Sequence changes in a minibinder designed against a ZapC domain protein

The target was the cell-division protein ZapC C-terminal domain-containing protein from Volucribacter.

Target sequence: MGQQHFCQWQYNPVRGRLAILLPSKNLVFTTLTEKHLASDGFVNSPCSLVDFDDYNRFTQLLLACGFEQETLEILAYSAVATQHFLLPSQPKSWFFQPCGSENIEPQILAQVKIKQTGQWAMVLVTNIEGSVANCLWLENDLALTGLQLTFGEPFRIFVDRLQAVNLNITHQYYQQSA

Starting binder sequence: SFVRDLAGLDDEEFDEFYRNVEAAGEVSQFFAFLERMAEENPGSPIYDQAARLFLRAEKRQARRRQ

Structure prediction before any mutation:
């Protein structure tokens, strides 16, 4: 009777997170919470096959980082969701060192340098909106005065803070668990 | 993984999924998607799953032709 599109994005108010409902009816929760979402993230909307092409691309990038399969899947779906639903908030660029970057591609791994510590941190660039990149934080939680980023959290940053990363890691294949 | 999720559907569930793809006018895109998944994931379970799904979708497409 009630047919749904073959998959959909849904905000779950009980968990406080955006999720994707798969054709099997499995629900995968992303890292996007109420504070991250533009208004269209609170209404159910269909996924597209492009979303799953993007999911695969992000999965391949994230394999190079060595994440556990469950974490990798959550991050990859969160990256796709970020492309669609991230609230266009003020970029968090003040805390990161400018490096003069131009022509940063979407869907890449990159690094940013934290001004206060001089440490480099890995991020996943999902998409570019003019001079601003939407990213996921791929490091342990960062807590600075005025900046809180947790593992997998989406955030926005000026492109000129990003340095593209090319990881020299052999690709590994995983079997499907039963 | 979307491909793994689809591979786990039984025939009735896959029929429903395929009808939804048809209703959206995306059948050609679905076949192309499966080909890309196989090409981009050699030596992985995703390759075998995509190939199997391609055959399952071809059976449905063939039944819809005259």
């Amino acid at each position: 009777m009630g047919q749904q599109h073959f998959c959909q994005w849904q905000y779950n108010p009980v968990r406080g997170r955006l999720a994707i409902l798969l054709p099997s009816k499995n629900l995968v929760f992303t890292t996007l919470t109420e504070k991250h979402l533009a208004s269209d993230g609170f209404v159910n909307s269909p996924c597209s096959l492009v979303d799953f092409d993007d999911y695969n691309r992000f999965t391949q990038l994230l394999l190079a980082c060595g994440f556990e399969q469950e974490t990798l899947e959550i991050l990859a779906y969160s990256a796709v969701a970020t492309q669609h639903f991230l609230l266009p908030s003020q970029p968090k660029s003040w805390f990161f060192q400018p490096c003069g970057s131009e022509n940063i591609e979407p869907q890449i791994l990159a690094q940013v340098k934290i001004k206060q510590t001089g440490q480099w941190a890995m991020v996943l660039v999902t998409n570019i909106e003019g001079s601003v990149a939407n990213c996921l934080w791929l490091e342990n939680d960062l807590a600075l005065t005025g900046l809180q980023l947790t593992f997998g959290e989406p955030f926005r940053i000026f492109v000129d803070r990003l340095q593209a990363v090319n990881l020299n890691i052999t690709h590994q294949y995983y079997q499907q668990s039963a | 993984s979307f491909v793994r999720d689809l591979a786990g559907l039984d025939d009735e569930e896959f029929d429903e999924f395929y009808r939804n793809v048809e209703a959206a006018g995306e059948v050609s895109q679905f076949f192309a998607f499966l080909e890309r998944m196989a090409e981009e994931n050699p030596g992985s379970p995703i390759y075998d799953q995509a190939a199997r799904l391609f055959l399952r979708a071809e059976k449905r497409q063939a039944r819809r032709r005259q």

All structures were predicted, and all outcomes came from comparing computed interfaces rather than from measurement.

The first candidate, with asparagine in place of Ser1 and phenylalanine in place of Gln49, gave looser predicted binding than the starting binder. Ser1 had grazed target Tyr55, Glu73 and Tyr77, while Gln49, in helix 4, had no lasting contact. The candidate could not be placed reliably on the target, leaving the cause unclear, and was dropped.

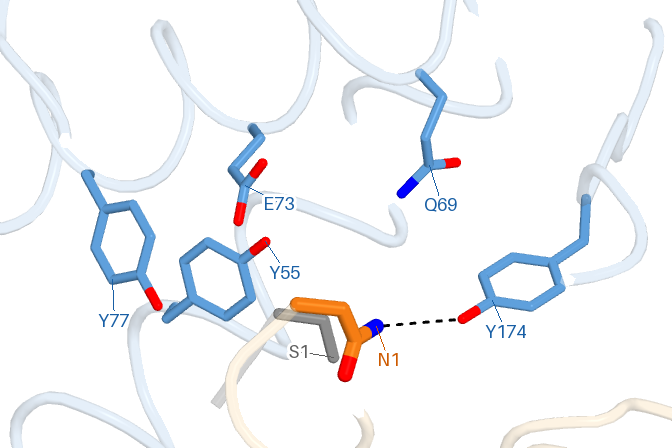
Asparagine (orange) in place of binder Ser1 (gray), with target residues including Tyr55, Glu73 and Tyr77 in blue. Only one of the repeated predictions is pictured each time, with dashes for its possible hydrogen bonds; some don't hold up in repeat predictions, and the text doesn't count them.

Against the starting design, a candidate with leucine in place of Asn20 and tyrosine in place of Phe33 was predicted to be the stronger binder. In helix 2, Asn20 had only brushed target Gln4, His5 and Phe6, whereas leucine packed against Gln4 and Phe6, suggesting that a nonpolar side chain suited this patch. In helix 3, tyrosine preserved the aromatic packing against target Leu49, Phe52 and Asp53. This candidate became the current lead.

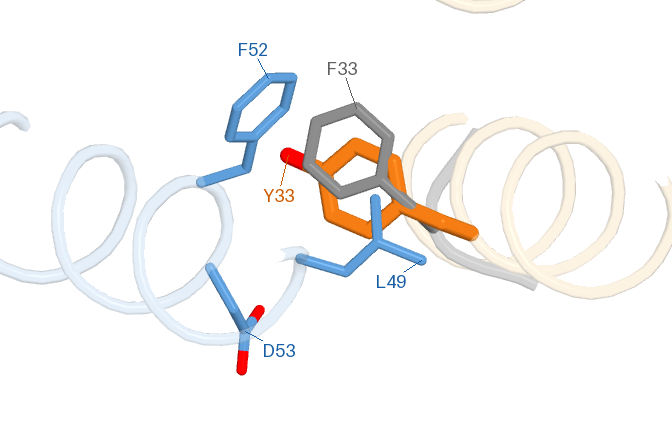
Tyrosine in place of binder Phe33, with target Leu49, Phe52 and Asp53.

According to the prediction, a candidate with leucine in place of Phe30 and glutamine in place of Glu40, both in helix 3, bound worse than the current lead. Leucine retained contact with target Leu49 but not Phe52, and glutamine merely skimmed target Gln60. Binder Phe2 also lost its backbone hydrogen bond to target Tyr77, although Glu26 gained contacts. The pair was discarded.

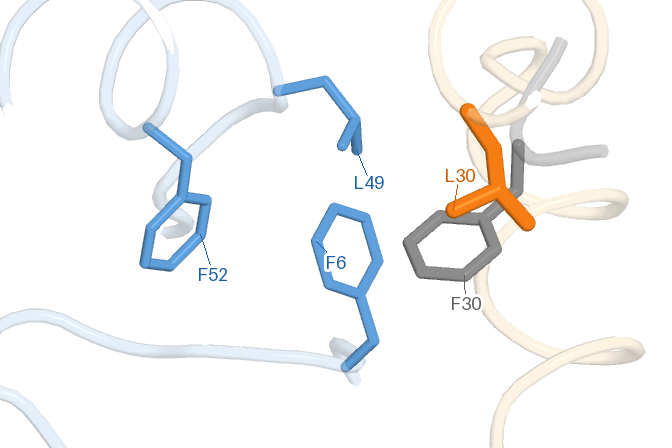
Leucine in place of binder Phe30, with target Phe6, Leu49 and Phe52.

With glycine in place of Ser1, proline in place of Ala32 and glutamine in place of Glu40, predicted affinity rose. Glycine gave up packing against target Tyr55 but kept the backbone hydrogen bond to Glu73, and positions 32 and 40 had no persistent contacts. Binder Val3 and Arg4 gained backbone hydrogen bonds to the target's terminal Ala178, perhaps helped by a more flexible binder terminus. All three changes were carried forward.

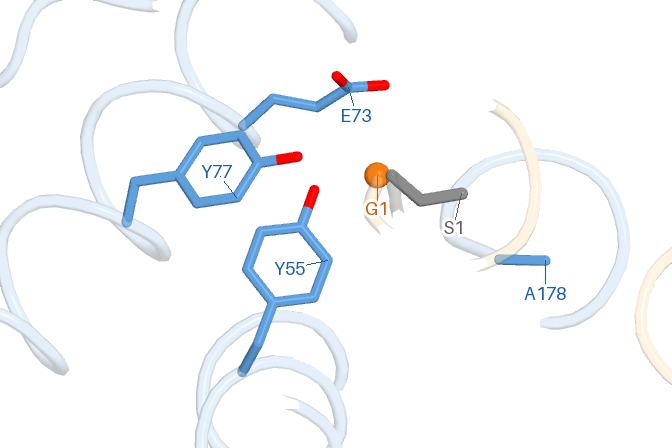
Glycine in place of binder Ser1, with target Tyr55, Glu73, Tyr77 and Ala178.

Tryptophan in place of Phe2, arginine in place of Asp5, glutamine in place of Leu20 and methionine in place of Glu26 produced much looser predicted binding than the current lead, with no dependable binding mode. In helix 1, Phe2 had nestled among target Ile20, Leu22, Phe52, Tyr55 and Tyr77, and Asp5 had hydrogen-bonded to target Ser24. Tryptophan may have been too bulky, and arginine a poor substitute for a short hydrogen-bond acceptor. Leu20 and Glu26 had both rested against target Phe6, so any of these changes could have contributed. None was kept.

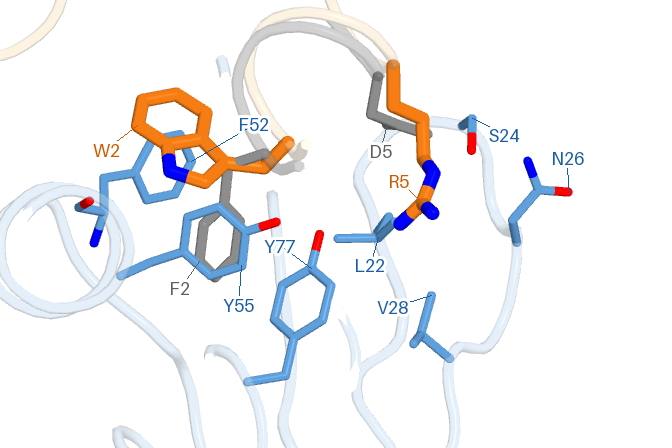
Tryptophan and arginine in place of binder Phe2 and Asp5, overlaid on the earlier pose, with target Leu22, Ser24, Phe52, Tyr55 and Tyr77.

Versus the current lead, a candidate with alanine in place of Val27 and arginine in place of Phe54 was expected to be the stronger binder. Neither position, in helices 3 and 4 respectively, engaged the target before or after. Binder Phe2 shifted its packing toward target Phe6 and Pro23, and binder Ala24 also met Phe6, but the contacts offered no direct explanation. Both changes were retained.

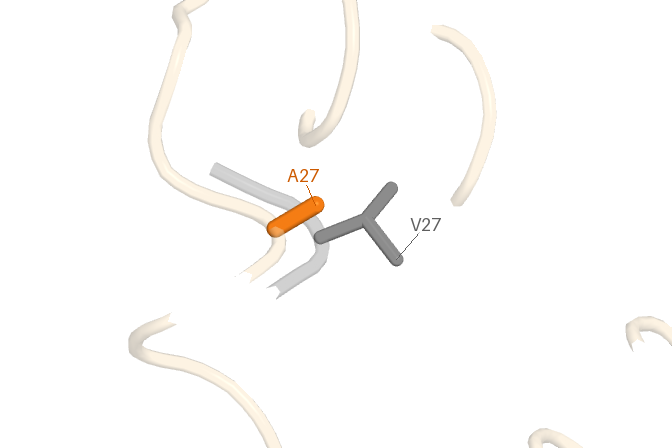
Alanine in place of binder Val27, with no target residue near enough to draw.

A candidate with alanine in place of Leu6 and isoleucine in place of Glu26 was predicted to bind far worse than the current lead. Leu6 had covered target Pro23, while Glu26 had lain against target Phe6, Ser48 and Leu49 and hydrogen-bonded to the Leu49 backbone. No credible complex emerged, possibly because alanine lacked the reach and isoleucine the polar group for these roles. The lead stood.

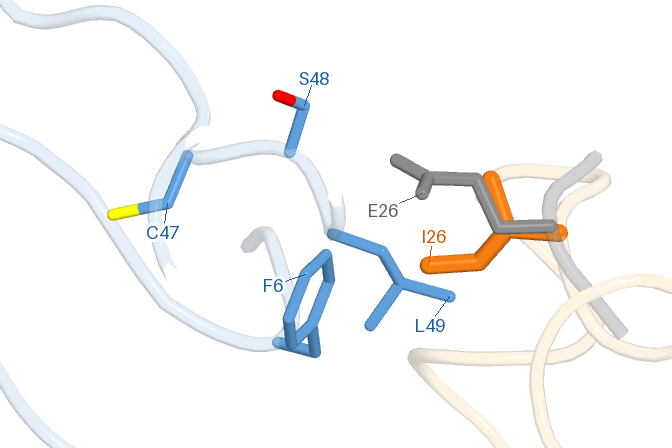
Isoleucine in place of binder Glu26, with target Phe6, Cys47, Ser48 and Leu49.

When the binder received serine in place of Gly1, arginine in place of Glu39, glutamate in place of Gln40 and arginine in place of Pro45, predicted affinity fell sharply. In the current lead, the Gly1 backbone hydrogen-bonded to target Glu73 and Gln40 to target Asn56, while the other positions lacked stable contacts. The candidate undid two adopted changes, but its placement was too uncertain to reveal a cause, and it was set aside.

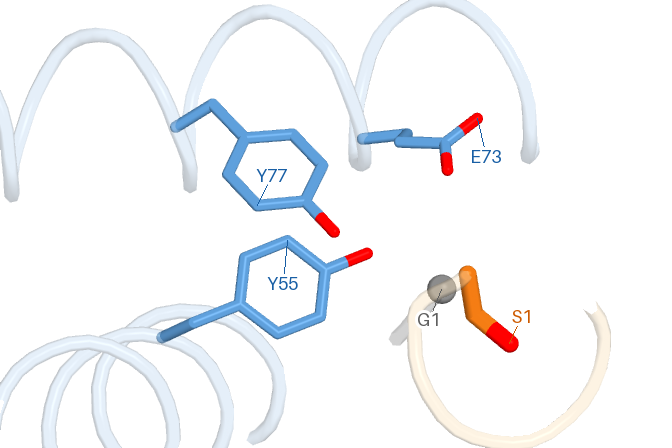
Serine in place of binder Gly1, with target Tyr55, Glu73 and Tyr77.

Isoleucine in place of Leu6, tyrosine in place of Phe17 and glutamine in place of Arg36 gave far looser computed binding than the current lead. Leu6 and Phe17 had both packed against target Pro23, Phe17 also against Phe6, and Arg36 had formed a salt bridge with target Asp53. Neutral glutamine could not supply that bridge, and altered branching or an added hydroxyl may have disturbed the packing. The candidate had no well-defined docking position and was dropped.

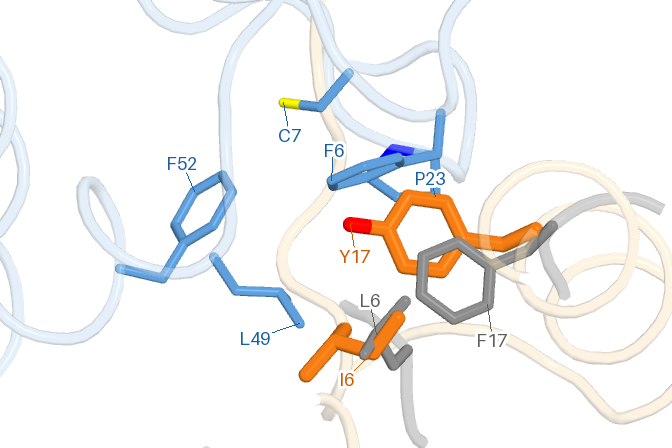
Tyrosine and isoleucine in place of binder Phe17 and Leu6, overlaid on the earlier pose, with target Phe6, Pro23 and Phe52.

Beside the current lead, a candidate with asparagine in place of Arg4, leucine in place of Met37 and tyrosine in place of Gln40 was modelled as much the weaker binder. The salt bridge from Arg4 to target Glu73 disappeared. Target Asn56, formerly packed against Met37 and hydrogen-bonded to Gln40, was only lightly touched by their replacements and also lost its bond to binder Asn41. These losses plausibly explained the result, and the lead was unchanged.

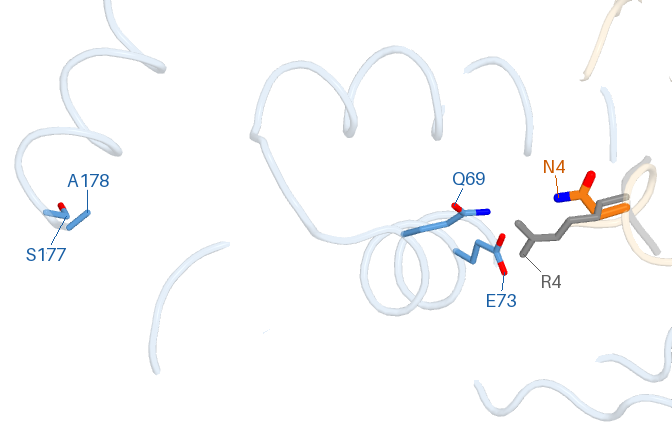
Asparagine in place of binder Arg4, with target Gln69, Glu73, Ser177 and Ala178.

In the prediction, a candidate with aspartate in place of Ser28, alanine in place of Gln29, leucine in place of Phe30 and alanine in place of Leu53 bound better than the current lead. As before, position 30 packed against target Leu49, position 29 grazed it, and the others made no regular contact. Binder Phe2 traded target Phe6 and Pro23 for Ile20, Leu22 and Tyr55, so the benefit may have been indirect. Leu30 had earlier appeared in a losing candidate, suggesting that accompanying changes mattered. All four were carried forward.

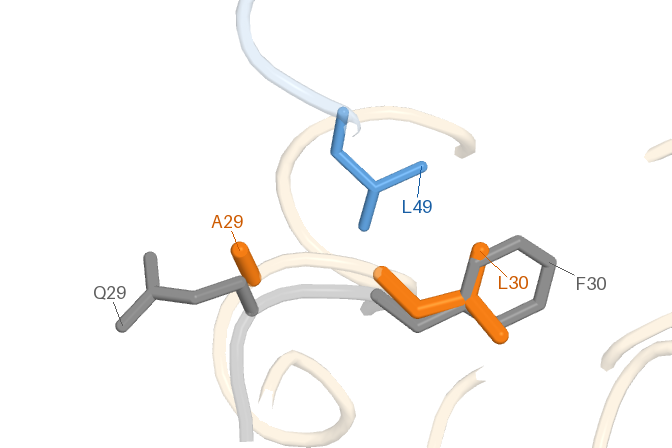
Leucine and alanine in place of binder Phe30 and Gln29, with target Leu49.

With leucine in place of Phe31 and glutamate in place of Tyr47, computed affinity dropped steeply. Neither site had sustained contact with the target in either design, although binder Gln40 lost its hydrogen bond to target Asn56. The aromatic rings may have supported the binder's own fold, and both stayed in the lead.

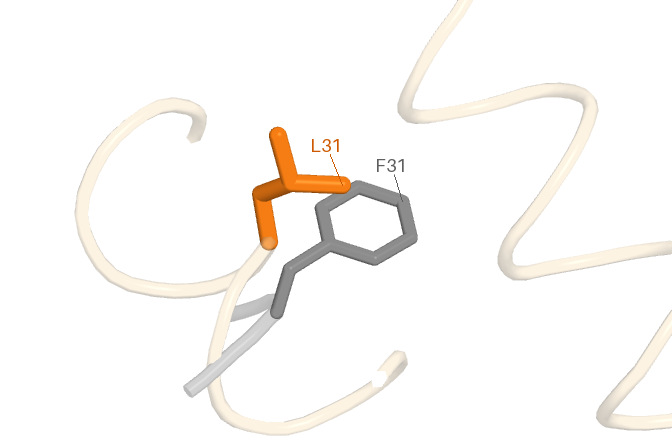
Leucine in place of binder Phe31, with no target residue near enough to draw.

Tryptophan in place of Phe17 and arginine in place of Leu20 produced much looser predicted binding than the current lead. Phe17 had fitted against target Phe6, Pro23 and Phe52, and Leu20 against target Gln4, His5 and Phe6. A larger ring and a new charge may have suited this packing poorly, though no trustworthy complex was available to inspect. The pair was rejected.

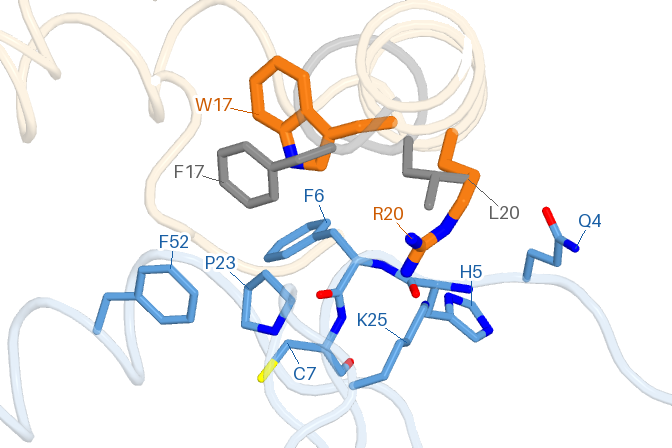
Tryptophan and arginine in place of binder Phe17 and Leu20, overlaid on the earlier pose, with target Gln4, His5, Phe6, Pro23 and Phe52.

Relative to the current lead, a candidate with glutamine in place of Leu6, tryptophan in place of Phe17, arginine in place of Leu20 and lysine in place of Tyr33 was predicted to be a far weaker binder. Besides repeating the previous pair, it removed the leucine on target Pro23 and the ring on target Phe52 and Asp53. Its orientation was likewise unresolved, so the added changes could not be judged separately, and it was discarded.

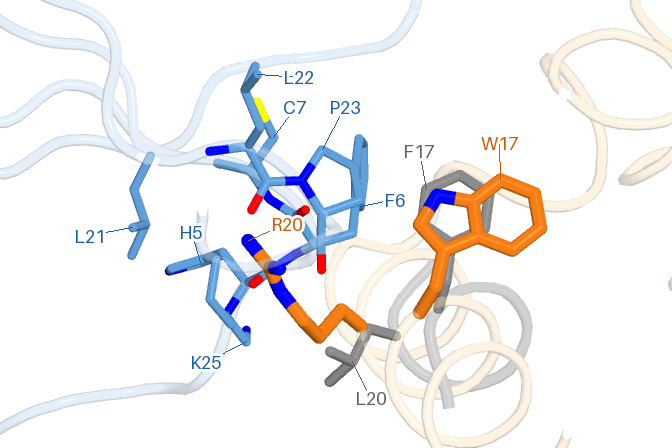
Tryptophan and arginine in place of binder Phe17 and Leu20, overlaid on the earlier pose, with target His5, Phe6, Leu22 and Pro23.

A candidate with methionine in place of Gly1 and lysine in place of Arg36 was computed to bind far worse than the current lead. Methionine kept the backbone hydrogen bond to target Glu73 and added packing and a backbone hydrogen bond with target Tyr55, while lysine preserved the salt bridge to target Asp53. The contacts did not explain the decline, and neither change was kept.

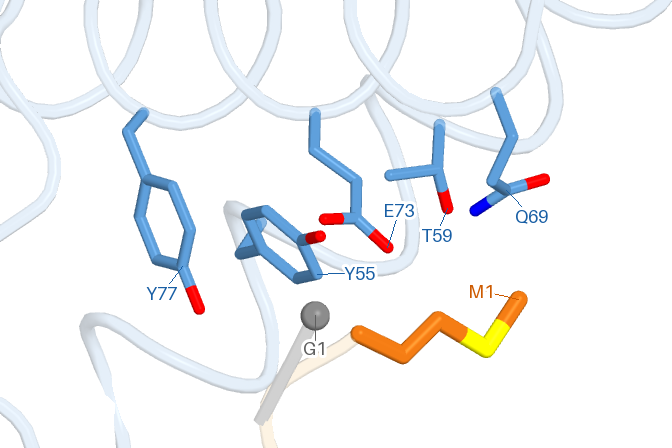
Methionine in place of binder Gly1, with target Tyr55, Glu73 and Tyr77.

When the binder carried glutamate in place of Tyr47, histidine in place of Ala50 and glutamate in place of Gln61, predicted affinity fell greatly. All lay in helix 4, without consistent target contact before or after. Glu47 had appeared in an earlier steep decline, hinting at a structural role for Tyr47, but was never tested alone. The lead was retained.

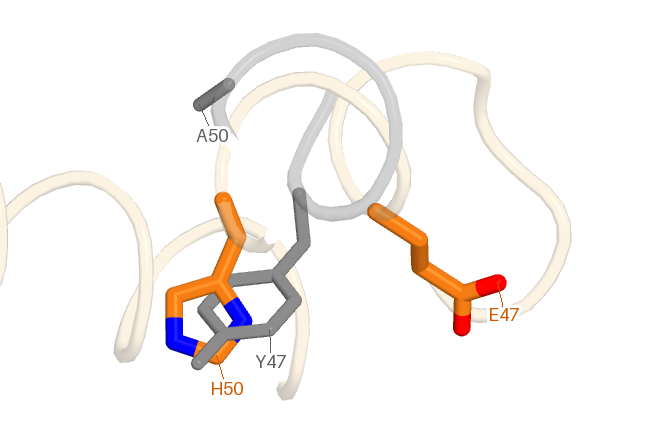
Glutamate and histidine in place of binder Tyr47 and Ala50, with no target residue near enough to draw.

The best design overall was the eleventh candidate, which had a confidently modelled interface and was predicted to bind far better than the start. Its acquired residues were Gly1, Leu20, Ala27, Asp28, Ala29, Leu30, Pro32, Tyr33, Gln40, Ala53 and Arg54.

Final binder sequence: GFVRDLAGLDDEEFDEFYRLVEAAGEADALFPYLERMAEQNPGSPIYDQAARARLRAEKRQARRRQ

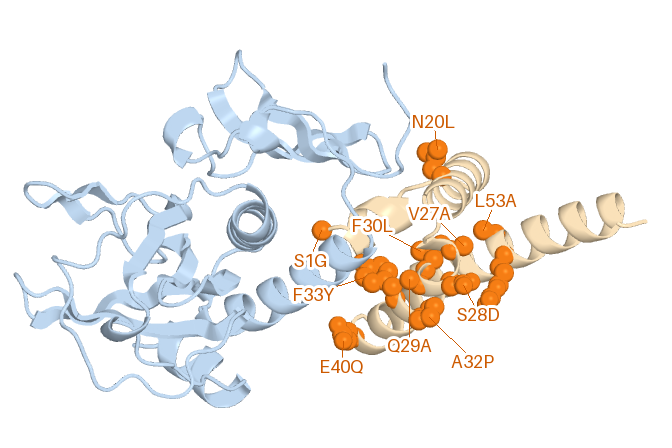
The final complex, with the target in pale blue, the binder in pale orange and side chains that differ from the start as orange spheres.

The predictions favored a binder with a nonpolar central face: phenylalanine at position 2 against target Ile20, Leu22, Phe52, Tyr55 and Tyr77, and Leu6, Phe17, Leu20 and Val21 over target Phe6 and Pro23. Binder Leu30 and aromatic Tyr33 extended this face to target Leu49 and Phe52. The favored polar pairs joined binder Arg4 and Arg36 to target Glu73 and Asp53, binder Asp5 and Glu26 to target Ser24 and the Leu49 backbone, and binder Gln40 to target Asn56, with glycine preferred at position 1. Because changes always came in groups, individual preferences remained inferences. The predictions argued against enlarging the rings at positions 2 and 17, making positions 6 or 20 polar, removing the polar pairs, or replacing Phe31 and Tyr47 merely because they lay outside the interface.